# Fitting an antibody to an acidic helical surface

How can an antibody cover hydrophobic side chains while also satisfying the carboxylates around them? The site on this recombinase domain-containing protein from Piscirickettsiaceae posed that problem, with leucine, valine and tyrosine lying among glutamates on a largely helical surface.

Target sequence: MKKALEKWMQQNPEKSMSRGRKSRFTEFETELVELLKAGYTTQKVAQYLNEVEKVPFKKKDGKFVVAALSNYLRDLSEKHGIVRKRGRAAISS

Starting antibody Fv: VH: QVQLVQSGAEVKKPGASVKVSCKASGYKSTIRFAHWVRQAPGQGLEWMGYIITKLGLIKYNEKFKGKATMTSDTSASTAYMELSSLRSDDTAVYYCARGKRLIRAFEYWGQGTTVTVSS VL: DIVMTQSPSTLSASVGDRVTITCKASQSISNSLAWYQQKPGKAPKLLISDASTLKSGVPSRFSGSGSGTEFTLTISSLQPDDFATYFCQQTSSSPRTFGQGTKLEIK

The two are predicted to dock like this:
């Protein structure tokens, strides 16, 4: 049963994120909107949450594991009408 | 409880520069981020921008780009703002301020630093 | 930029009066509004956040109301300590903008 749910969630990533009303990121929505409007990358946003707000993140190969955050930020961008920059236009440093 | 302590008053001539400091004090206090706010004599309050000190992430009010430069020294729990090419209309009290979160109302204010620019 | 317009610019009142200061935003800011009190030579002091949330240590005669584009600060019975300049501030977006202030003077 848990394996089937995990498989469904892998196939439906947007629905698993939309069901996360109590996401650990919800209390930071105002700050995250500010950072998204400023054009920061998901990694830089994770760095803010981890180092300034003390939100725990796993790390792999020196980078934050950000799948959950990335999904949250996508939904948040849609909610607030924010067009995120990609690639070279994104602020990463 | 966070206390923000700013550097003392400055008198400068036109064309000079000034660097104002804002230090967080108290037990285990750090200055995680700081906003800067200007108040010219007899005038209202103007938001100048913020710095997130550990990350060096900065947002300027466009009005002050090129005039103000925000920096920080995390080891000293201090934020700085430098004003360049001073003019008489830069005469003001400069405050550092912050809330509990980056974008919240400012619960904590420094005492202000008076910068006077006169020939 | 969101323009914050306060009225009146100057208000003369007596101890015991009920006073109201208004703040209008050029676009909706939901409840993202703060009120500050400033006395001469002092830094501003936060009175109210999120339009209506009274900060700890602020007397209960202060209250805030409104949402969207129109907001009020009310002092129900003016005390000598309340003569000061009051500012509203929107906290919805950058740049953070303040109203021009309301000077509350002794009549």
């Amino acid at each position: 049963m848990k394996k089937a749910l995990e498989k469904w969630m892998q196939q439906n990533p947007e629905k698993s994120m939309s069901r996360g009303r109590k996401s650990r990121f919800t209390e930071f929505e105002t700050e995250l909107v500010e950072l998204l409007k400023a054009g920061y990358t998901t990694q830089k946003v994770a760095q803010y949450l981890n180092e300034v707000e003390k939100v725990p993140f796993k790390k792999k190969d020196g980078k934050f594991v950000v799948a959950a955050l990335s999904n949250y930020l996508r939904d948040l961008s849609e909610k607030h009408g924010i067009v995120r920059k990609r690639g070279r236009a994104a602020i990463s440093s | 409880q966070v206390q923000l302590v700013q550097s003392g008053a400055e008198v400068k001539k036109p064309g000079a520069s000034v660097k104002v400091s804002c230090k967080a004090s108290g037990y285990k206090s750090t200055i995680r981020f700081a906003h800067w706010v200007r108040q010219a004599p007899g005038q209202g309050l103007e938001w100048m921008g913020y710095i997130i000190t550990k990350l060096g992430l900065i947002k300027y009010n466009e009005k002050f780009k090129g005039k103000a430069t925000m920096t920080s020294d995390t080891s000293a729990s201090t934020a700085y703002m430098e004003l360049s090419s001073l003019r008489s209309d830069d005469t003001a009290v400069y405050y550092c301020a912050r809330g509990k979160r980056l974008i919240r109302a400012f619960e904590y204010w420094g005492q202000g630093t008076t910068v006077t620019v006169s020939s | 930029d969101i323009v914050m317009t306060q009225s009146p610019s100057t208000l003369s009142a007596s101890v015991g009066d009920r006073v109201t200061i208004t703040c209008k935003a050029s676009q909706s800011i939901s409840n993202s509004l703060a009120w500050y009190q400033q006395k001469p030579g002092k830094a501003p002091k936060l009175l109210i956040s999120d339009a209506s949330t009274l900060k700890s240590g602020v007397p209960s005669r202060f209250s805030g109301s409104g949402s969207g584009t129109e907001f009020t600060l009310t002092i129900s019975s003016l005390q000598p300590d309340d003569f000061a300049t009051y500012f509203c501030q929107q906290t919805s977006s950058s740049p953070r903008t303040f109203g021009q202030g309301t000077k509350l003077e002794i009549k």

All structures and binding effects described here were computed, not measured. Numbering runs sequentially along each chain. Antibody residues are labelled VH or VL, and each mutant was compared with its parent, the best design up to that point.

## VH Tyr50His/Leu55His

In CDR-H2, VH Tyr50 packed against and hydrogen-bonded to target Glu34, while VH Leu55 covered target Gln47, Tyr48, Glu51 and Val52. Replacing both with histidine greatly reduced predicted binding. The antibody could no longer be placed with confidence. Histidine may have lacked tyrosine's reach or leucine's hydrophobicity, but the effects could not be separated.

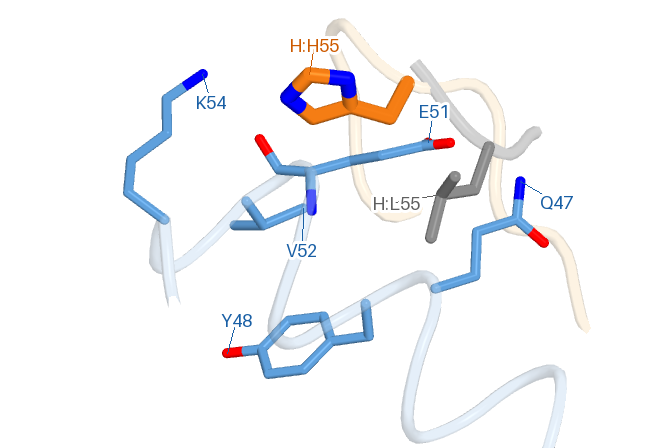
VH Leu55His is shown with the old side chain gray, the new one orange, and target Gln47, Tyr48, Glu51, Val52 and Lys54 blue. Dashes in these pictures mark polar contacts in a single prediction; some don't hold up in repeat predictions, and the text doesn't count them.

## VH Ile52Val/Thr53Leu

VH Ile52 rested on target Tyr48, whereas VH Thr53 had no stable partner. Predicted binding was essentially unchanged. The shorter valine only grazed target Val52, and the leucine made no lasting contact. VH Arg32 and Arg101 lost their salt bridges to target Glu53, suggesting that these were dispensable.

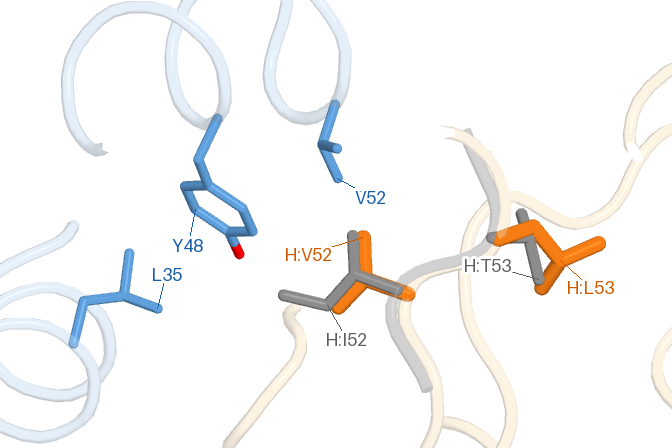
VH Ile52Val/Thr53Leu is shown with target Leu35, Tyr48 and Val52.

## VH Ile52Val/Leu57Ile

VH Leu57 lay against target Tyr40 and Lys44, and VH Ile52 against target Tyr48. The modelled interaction got stronger, and this mutant became the parent.

VH Val52 kept the Tyr48 contact, while VH Ile57 reached target Leu35 and Tyr48 as well as Tyr40 and Lys44. The backbone of VH Leu55 gained a hydrogen bond to target Lys44, although VH Arg32 lost its salt bridge. Isoleucine branches closer to the backbone than leucine, a shape that may have fitted this hydrophobic patch better, though neither change was tested alone.

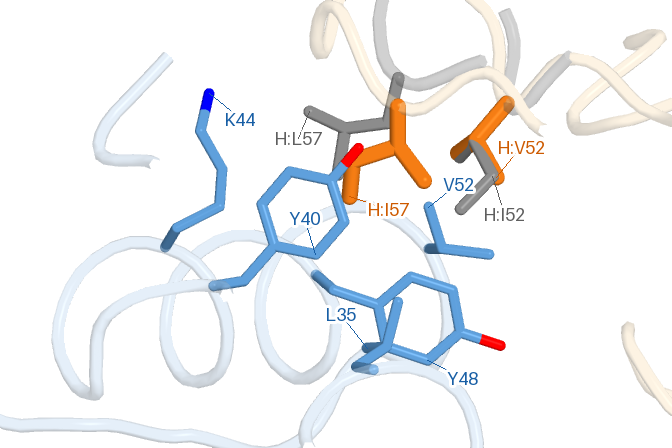
VH Ile52Val/Leu57Ile is shown with target Leu35, Tyr40, Lys44, Tyr48 and Val52.

## VH Ile58Gln / VL Ser92Leu

VH Ile58 brushed target Tyr40, and VL Ser92 had no consistent contact. These changes left predicted binding about the same. The glutamine still only brushed Tyr40 and the leucine just reached target Thr30, so both were probably too peripheral to matter.

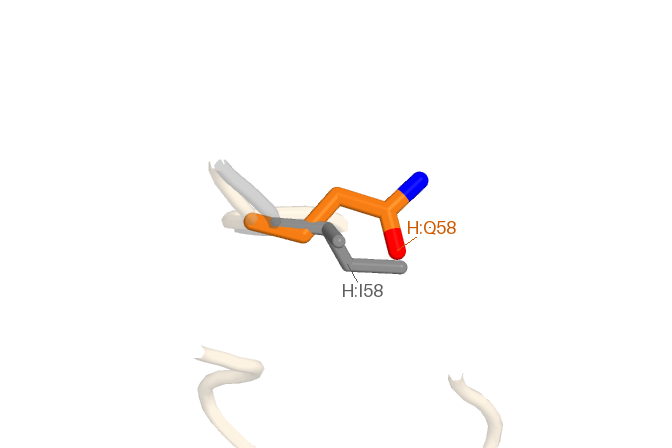
VH Ile58Gln is shown, with no target residue near enough to draw.

## VH Gly56Ile / VL Arg96His

In the parent, VH Gly56 and VL Arg96 made marginal contact with target Tyr40 and Glu34, respectively. Predicted binding was reduced. The histidine hydrogen-bonded to Glu34, but the isoleucine added no packing. Losing either glycine's backbone freedom or a positive charge near an acidic surface could have been responsible.

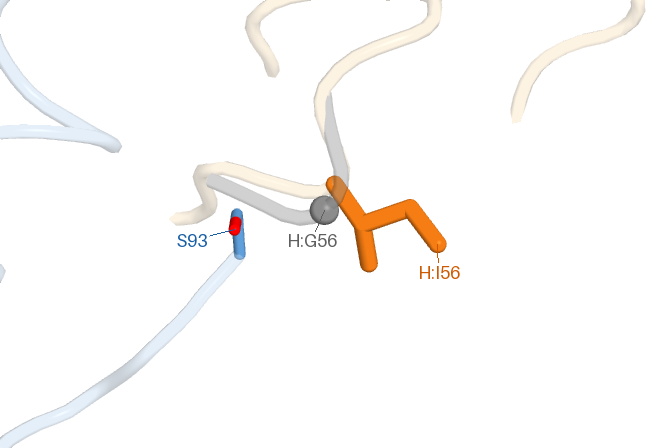
VH Gly56Ile is shown with target Ser93.

## VH Gly56Met/Leu102Asn

VH Leu102, in CDR-H3, sat against target Tyr48, while VH Gly56 skimmed target Tyr40. The modelled interaction became much weaker, and no reliable binding arrangement emerged. Polar asparagine may have covered the aromatic ring poorly, or CDR-H2 may have needed its glycine.

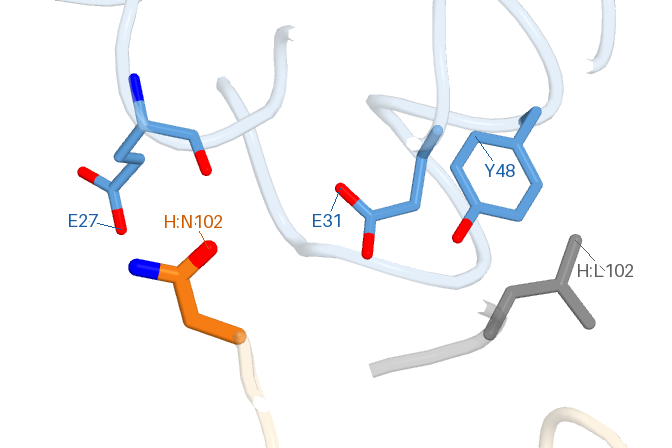
VH Leu102Asn is laid onto the parent's pose beside target Glu27, Glu31 and Tyr48.

## VH Thr53Ile/Ile57Leu

VH Thr53 had no regular partner, but VH Ile57 spanned target Leu35, Tyr40, Lys44 and Tyr48. This pair reduced predicted binding. The restored leucine missed Leu35, and VH Ile53 did not engage. A new salt bridge from VH Lys54 to target Glu51 apparently did not compensate, consistent with a preference for isoleucine's shape at VH position 57.

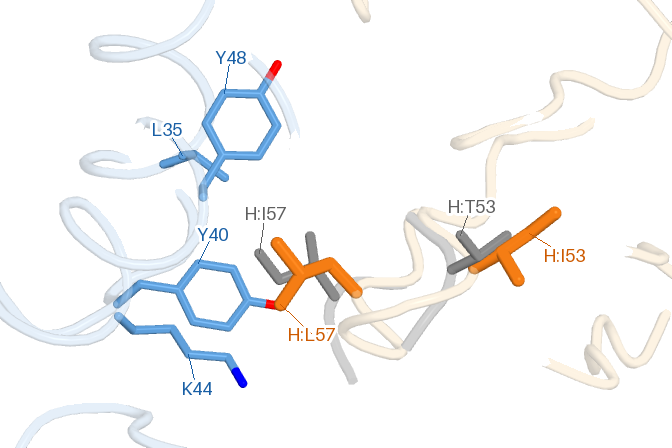
VH Thr53Ile/Ile57Leu is shown with target Leu35, Tyr40, Lys44 and Tyr48.

## VH Gly56Ile/Ile57Val

VH Gly56 lay at the edge of target Tyr40, beside VH Ile57 on its hydrophobic patch. The modelled interaction weakened. VH Ile56 now packed against target Lys44, Gln47, Tyr48 and Glu51, but VH Val57 kept only target Leu35 and Tyr40, and VH Leu55 lost target Gln47 and Tyr48. The added bulk seemed to replace its neighbours' contacts more than supplement them.

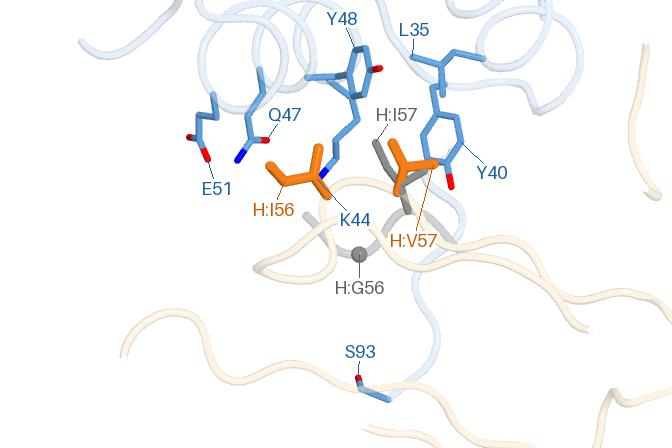
VH Gly56Ile/Ile57Val is shown with target residues including Leu35, Tyr40, Lys44, Gln47, Tyr48 and Glu51.

## VH Ile103Met / VL Ser92Leu

VH Ile103 lay across target Thr30, Glu31 and Glu34, while VL Ser92 lacked a stable contact. Predicted binding improved, and both changes were carried into a new parent.

VH Met103 kept that packing and added a backbone hydrogen bond to target Glu31; VL Leu92 only grazed target Thr30. VH Arg101 took over the Glu31 salt bridge from VH Arg104, and its own bridge to target Glu53 became a packing contact. Flexible methionine may have let CDR-H3 settle against the helix, although its effect was not isolated.

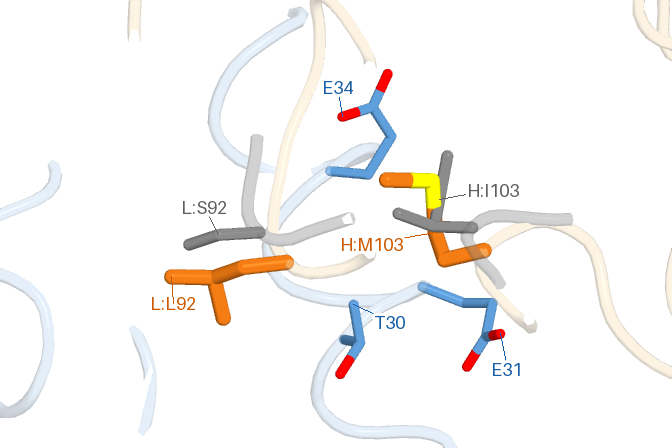
VH Ile103Met / VL Ser92Leu is shown with target Thr30, Glu31 and Glu34.

## VH Arg101Gly / VL Leu92Phe

VH Arg101 formed salt bridges with target Glu27 and Glu31, hydrogen-bonded to the Glu27 backbone, and leaned on target Phe28, Glu31 and Glu53. VL Leu92 lightly touched target Thr30. With these changes, the modelled interaction got weaker.

Glycine retained only faint contacts, phenylalanine added nothing, and VH Val52 lost target Tyr48. VH Arg104 regained its bridge to target Glu31, but probably could not replace the missing arginine's network.

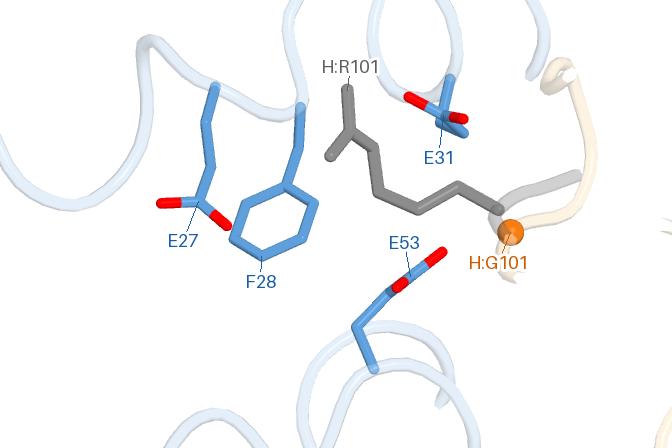
VH Arg101Gly is shown with target Glu27, Phe28, Glu31 and Glu53.

## VH Arg32Ile/Lys100His

VH Arg32 hydrogen-bonded to the backbone of target Val52, and VH Lys100 just reached target Glu53. Predicted binding hardly moved. Neither replacement held a contact, and VH Val52 lost its packing on target Tyr48. VH Arg101 switched a salt bridge from target Glu31 to Glu53, perhaps offsetting the lost charges.

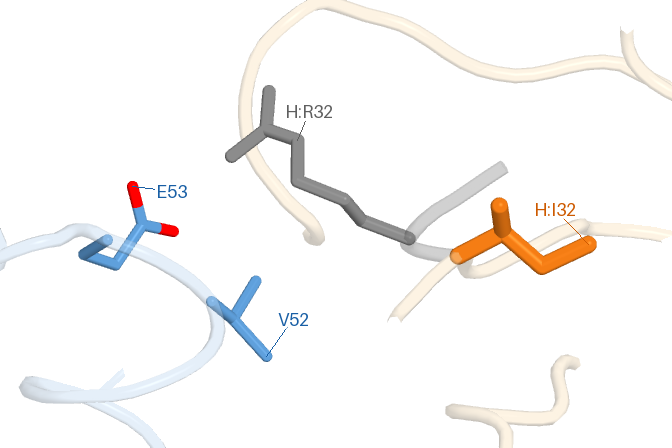
VH Arg32Ile is shown with target Val52 and Glu53.

## VH Lys54Gly / VL Asn31Ser

Neither VH Lys54 nor VL Asn31 touched the target consistently. The modelled interaction stayed about as strong. Their replacements made no lasting contact either, which likely explained the tolerance.

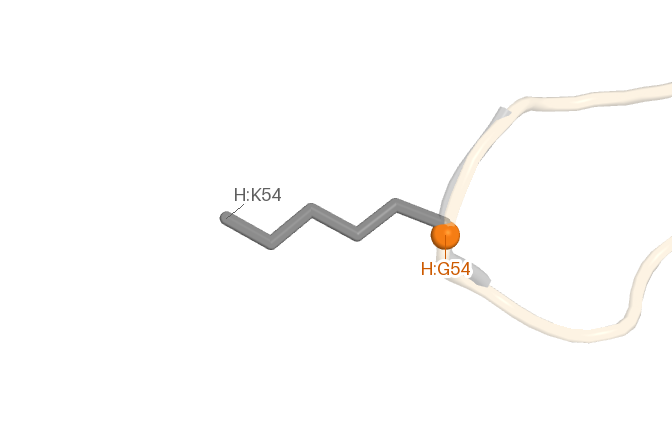
VH Lys54Gly is shown, with no target residue within drawing range.

## VH Ile31Leu / VL Ser93Glu

VH Ile31 had no steady partner, and VL Ser93 grazed target Glu34. There was no appreciable change in predicted binding. The leucine remained unengaged, while VL Glu93 formed a salt bridge with target Lys37. Such a pair may barely repay the cost of drawing its charges out of water.

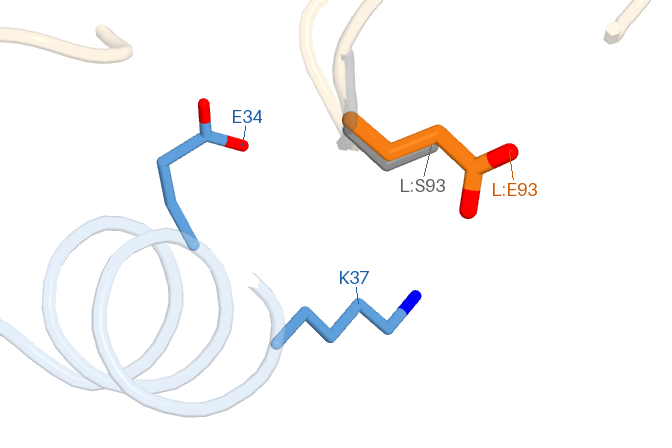
VL Ser93Glu is shown with target Glu34 and Lys37.

## VH Ile58Gln / VL Ser93Glu

VH Ile58 and VL Ser93 made glancing contact with target Tyr40 and Glu34, respectively. Predicted binding was again effectively unchanged. The glutamine stayed marginal and the bridge to target Lys37 reappeared, supporting the idea that it offered little net benefit.

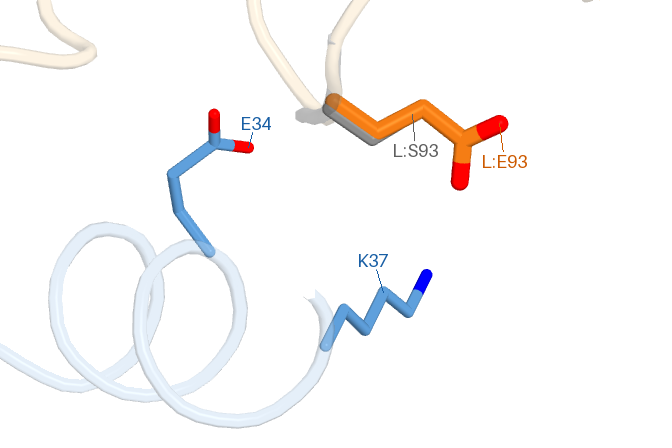
VL Ser93Glu in this mutant is shown beside target Glu34 and Lys37.

## VH Ile57Leu/Met103Leu

VH Ile57 covered target Leu35, Tyr40, Lys44 and Tyr48, and VH Met103 covered target Thr30, Glu31 and Glu34. Two leucines sharply reduced predicted binding.

VH Leu103 preserved methionine's contacts, including the backbone hydrogen bond, but VH Leu57 held only Tyr40. VH Val52 also lost target Tyr48, and VH Arg101 its bridge to Glu31. Poorer CDR-H2 packing was a plausible cause, though either change could have contributed.

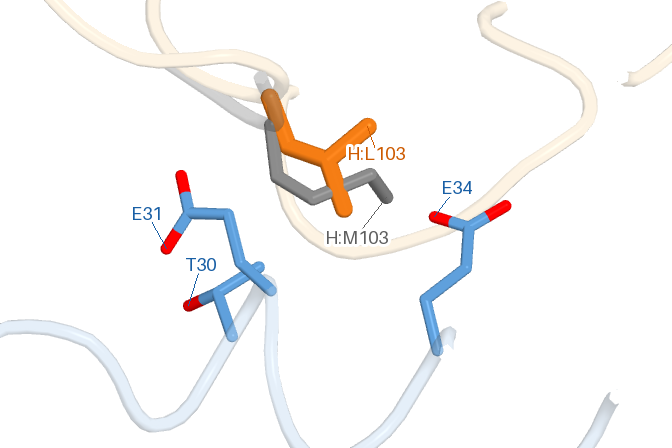
VH Met103Leu is shown with target Thr30, Glu31 and Glu34.

## VH Ile57Asn / VL Leu92His

VH Ile57 occupied the patch around target Leu35, while VL Leu92 skimmed target Thr30. The modelled interaction became far weaker. Asparagine packed against and hydrogen-bonded to target Tyr40 alone, the histidine remained peripheral, and VH Leu55 lost its backbone bond to target Lys44. The new hydrogen bond probably could not repay the lost hydrophobic packing.

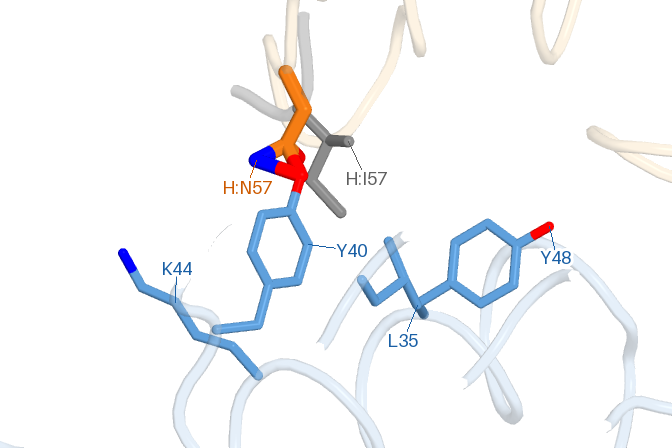
VH Ile57Asn is shown with target Leu35, Tyr40, Lys44 and Tyr48.

## VH Ala105Pro / VL Leu92Ser

VH Ala105 had no persistent contact, and VL Leu92 only a slight one with target Thr30. Predicted binding remained comparable. Proline stayed unengaged and serine still brushed Thr30, suggesting that the leucine acquired alongside VH Met103 had contributed little.

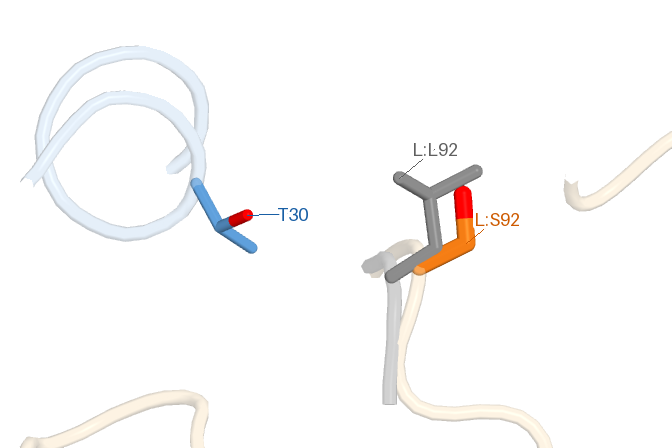
VL Leu92Ser is shown with target Thr30.

## VH Leu102Arg / VL Ser93Asn

VH Leu102 rested on target Tyr48, and VL Ser93 lay at the fringe of target Glu34. Predicted binding was greatly reduced, and the antibody shifted on the target.

The arginine packed against target Glu27, while the asparagine hydrogen-bonded to target Lys37. VH Phe33 moved from target Val52 to Glu31, Glu34 and Leu35, and VH Arg32 and Leu55 lost their hydrogen bonds. Even on this acidic surface, a positive charge seemed a poor substitute for a hydrophobic contact.

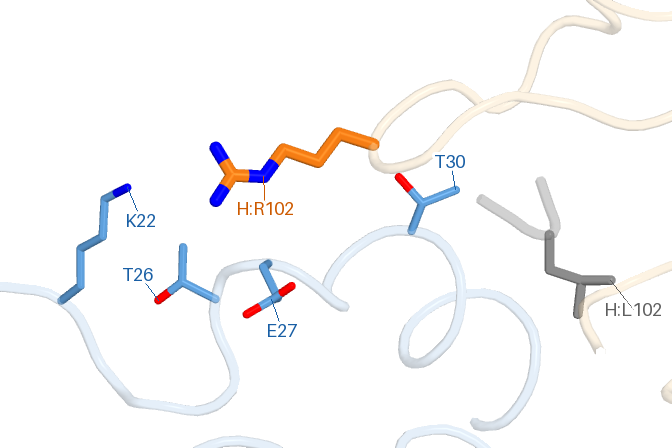
VH Leu102Arg is shown with the parent laid onto the new pose, beside target Lys22, Thr26, Glu27 and Thr30.

## The resulting design and what the predictions favor

The best design combined VH Ile52Val/Leu57Ile/Ile103Met with VL Ser92Leu. Its predicted binding was greatly improved over the start, and its interface was modelled with confidence.

Final sequence: VH: QVQLVQSGAEVKKPGASVKVSCKASGYKSTIRFAHWVRQAPGQGLEWMGYIVTKLGIIKYNEKFKGKATMTSDTSASTAYMELSSLRSDDTAVYYCARGKRLMRAFEYWGQGTTVTVSS VL: DIVMTQSPSTLSASVGDRVTITCKASQSISNSLAWYQQKPGKAPKLLISDASTLKSGVPSRFSGSGSGTEFTLTISSLQPDDFATYFCQQTLSSPRTFGQGTKLEIK

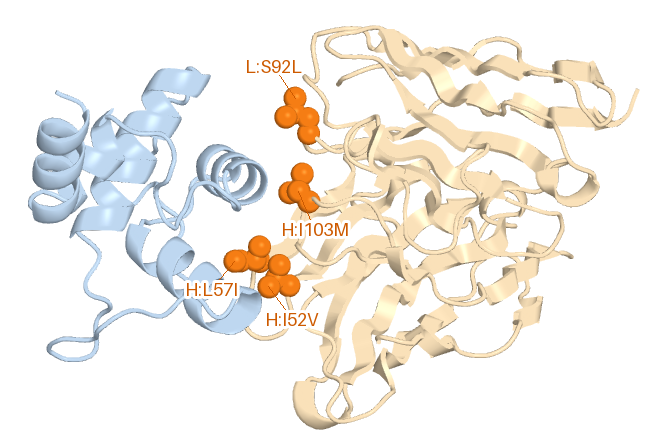
The whole final complex is shown with the target pale blue, the antibody pale orange, and side chains that differ from the start as orange spheres.

The predictions favored closely fitting hydrophobic side chains over target Leu35, Tyr40 and Tyr48: isoleucine at VH position 57, supported by VH Val52, Leu55 and Leu102, with glycine retained at VH position 56. Along the acidic stretch, they favored VH Arg101 for its reach to target Glu27 and Glu31, and flexible VH Met103 against the helix. VH Tyr50 and VL Ser94 supplied hydrogen bonds to target Glu34.

Because changes came in pairs, individual preferences remained inferences. Still, the predictions argued against leucine, valine or asparagine at VH position 57, bulk at VH position 56, polar or charged residues at VH position 102, histidines at VH positions 50 and 55 together, and removal of VH Arg101. Peripheral changes, even those adding a salt bridge, did little for predicted binding compared with the shape of the side chains at the centre.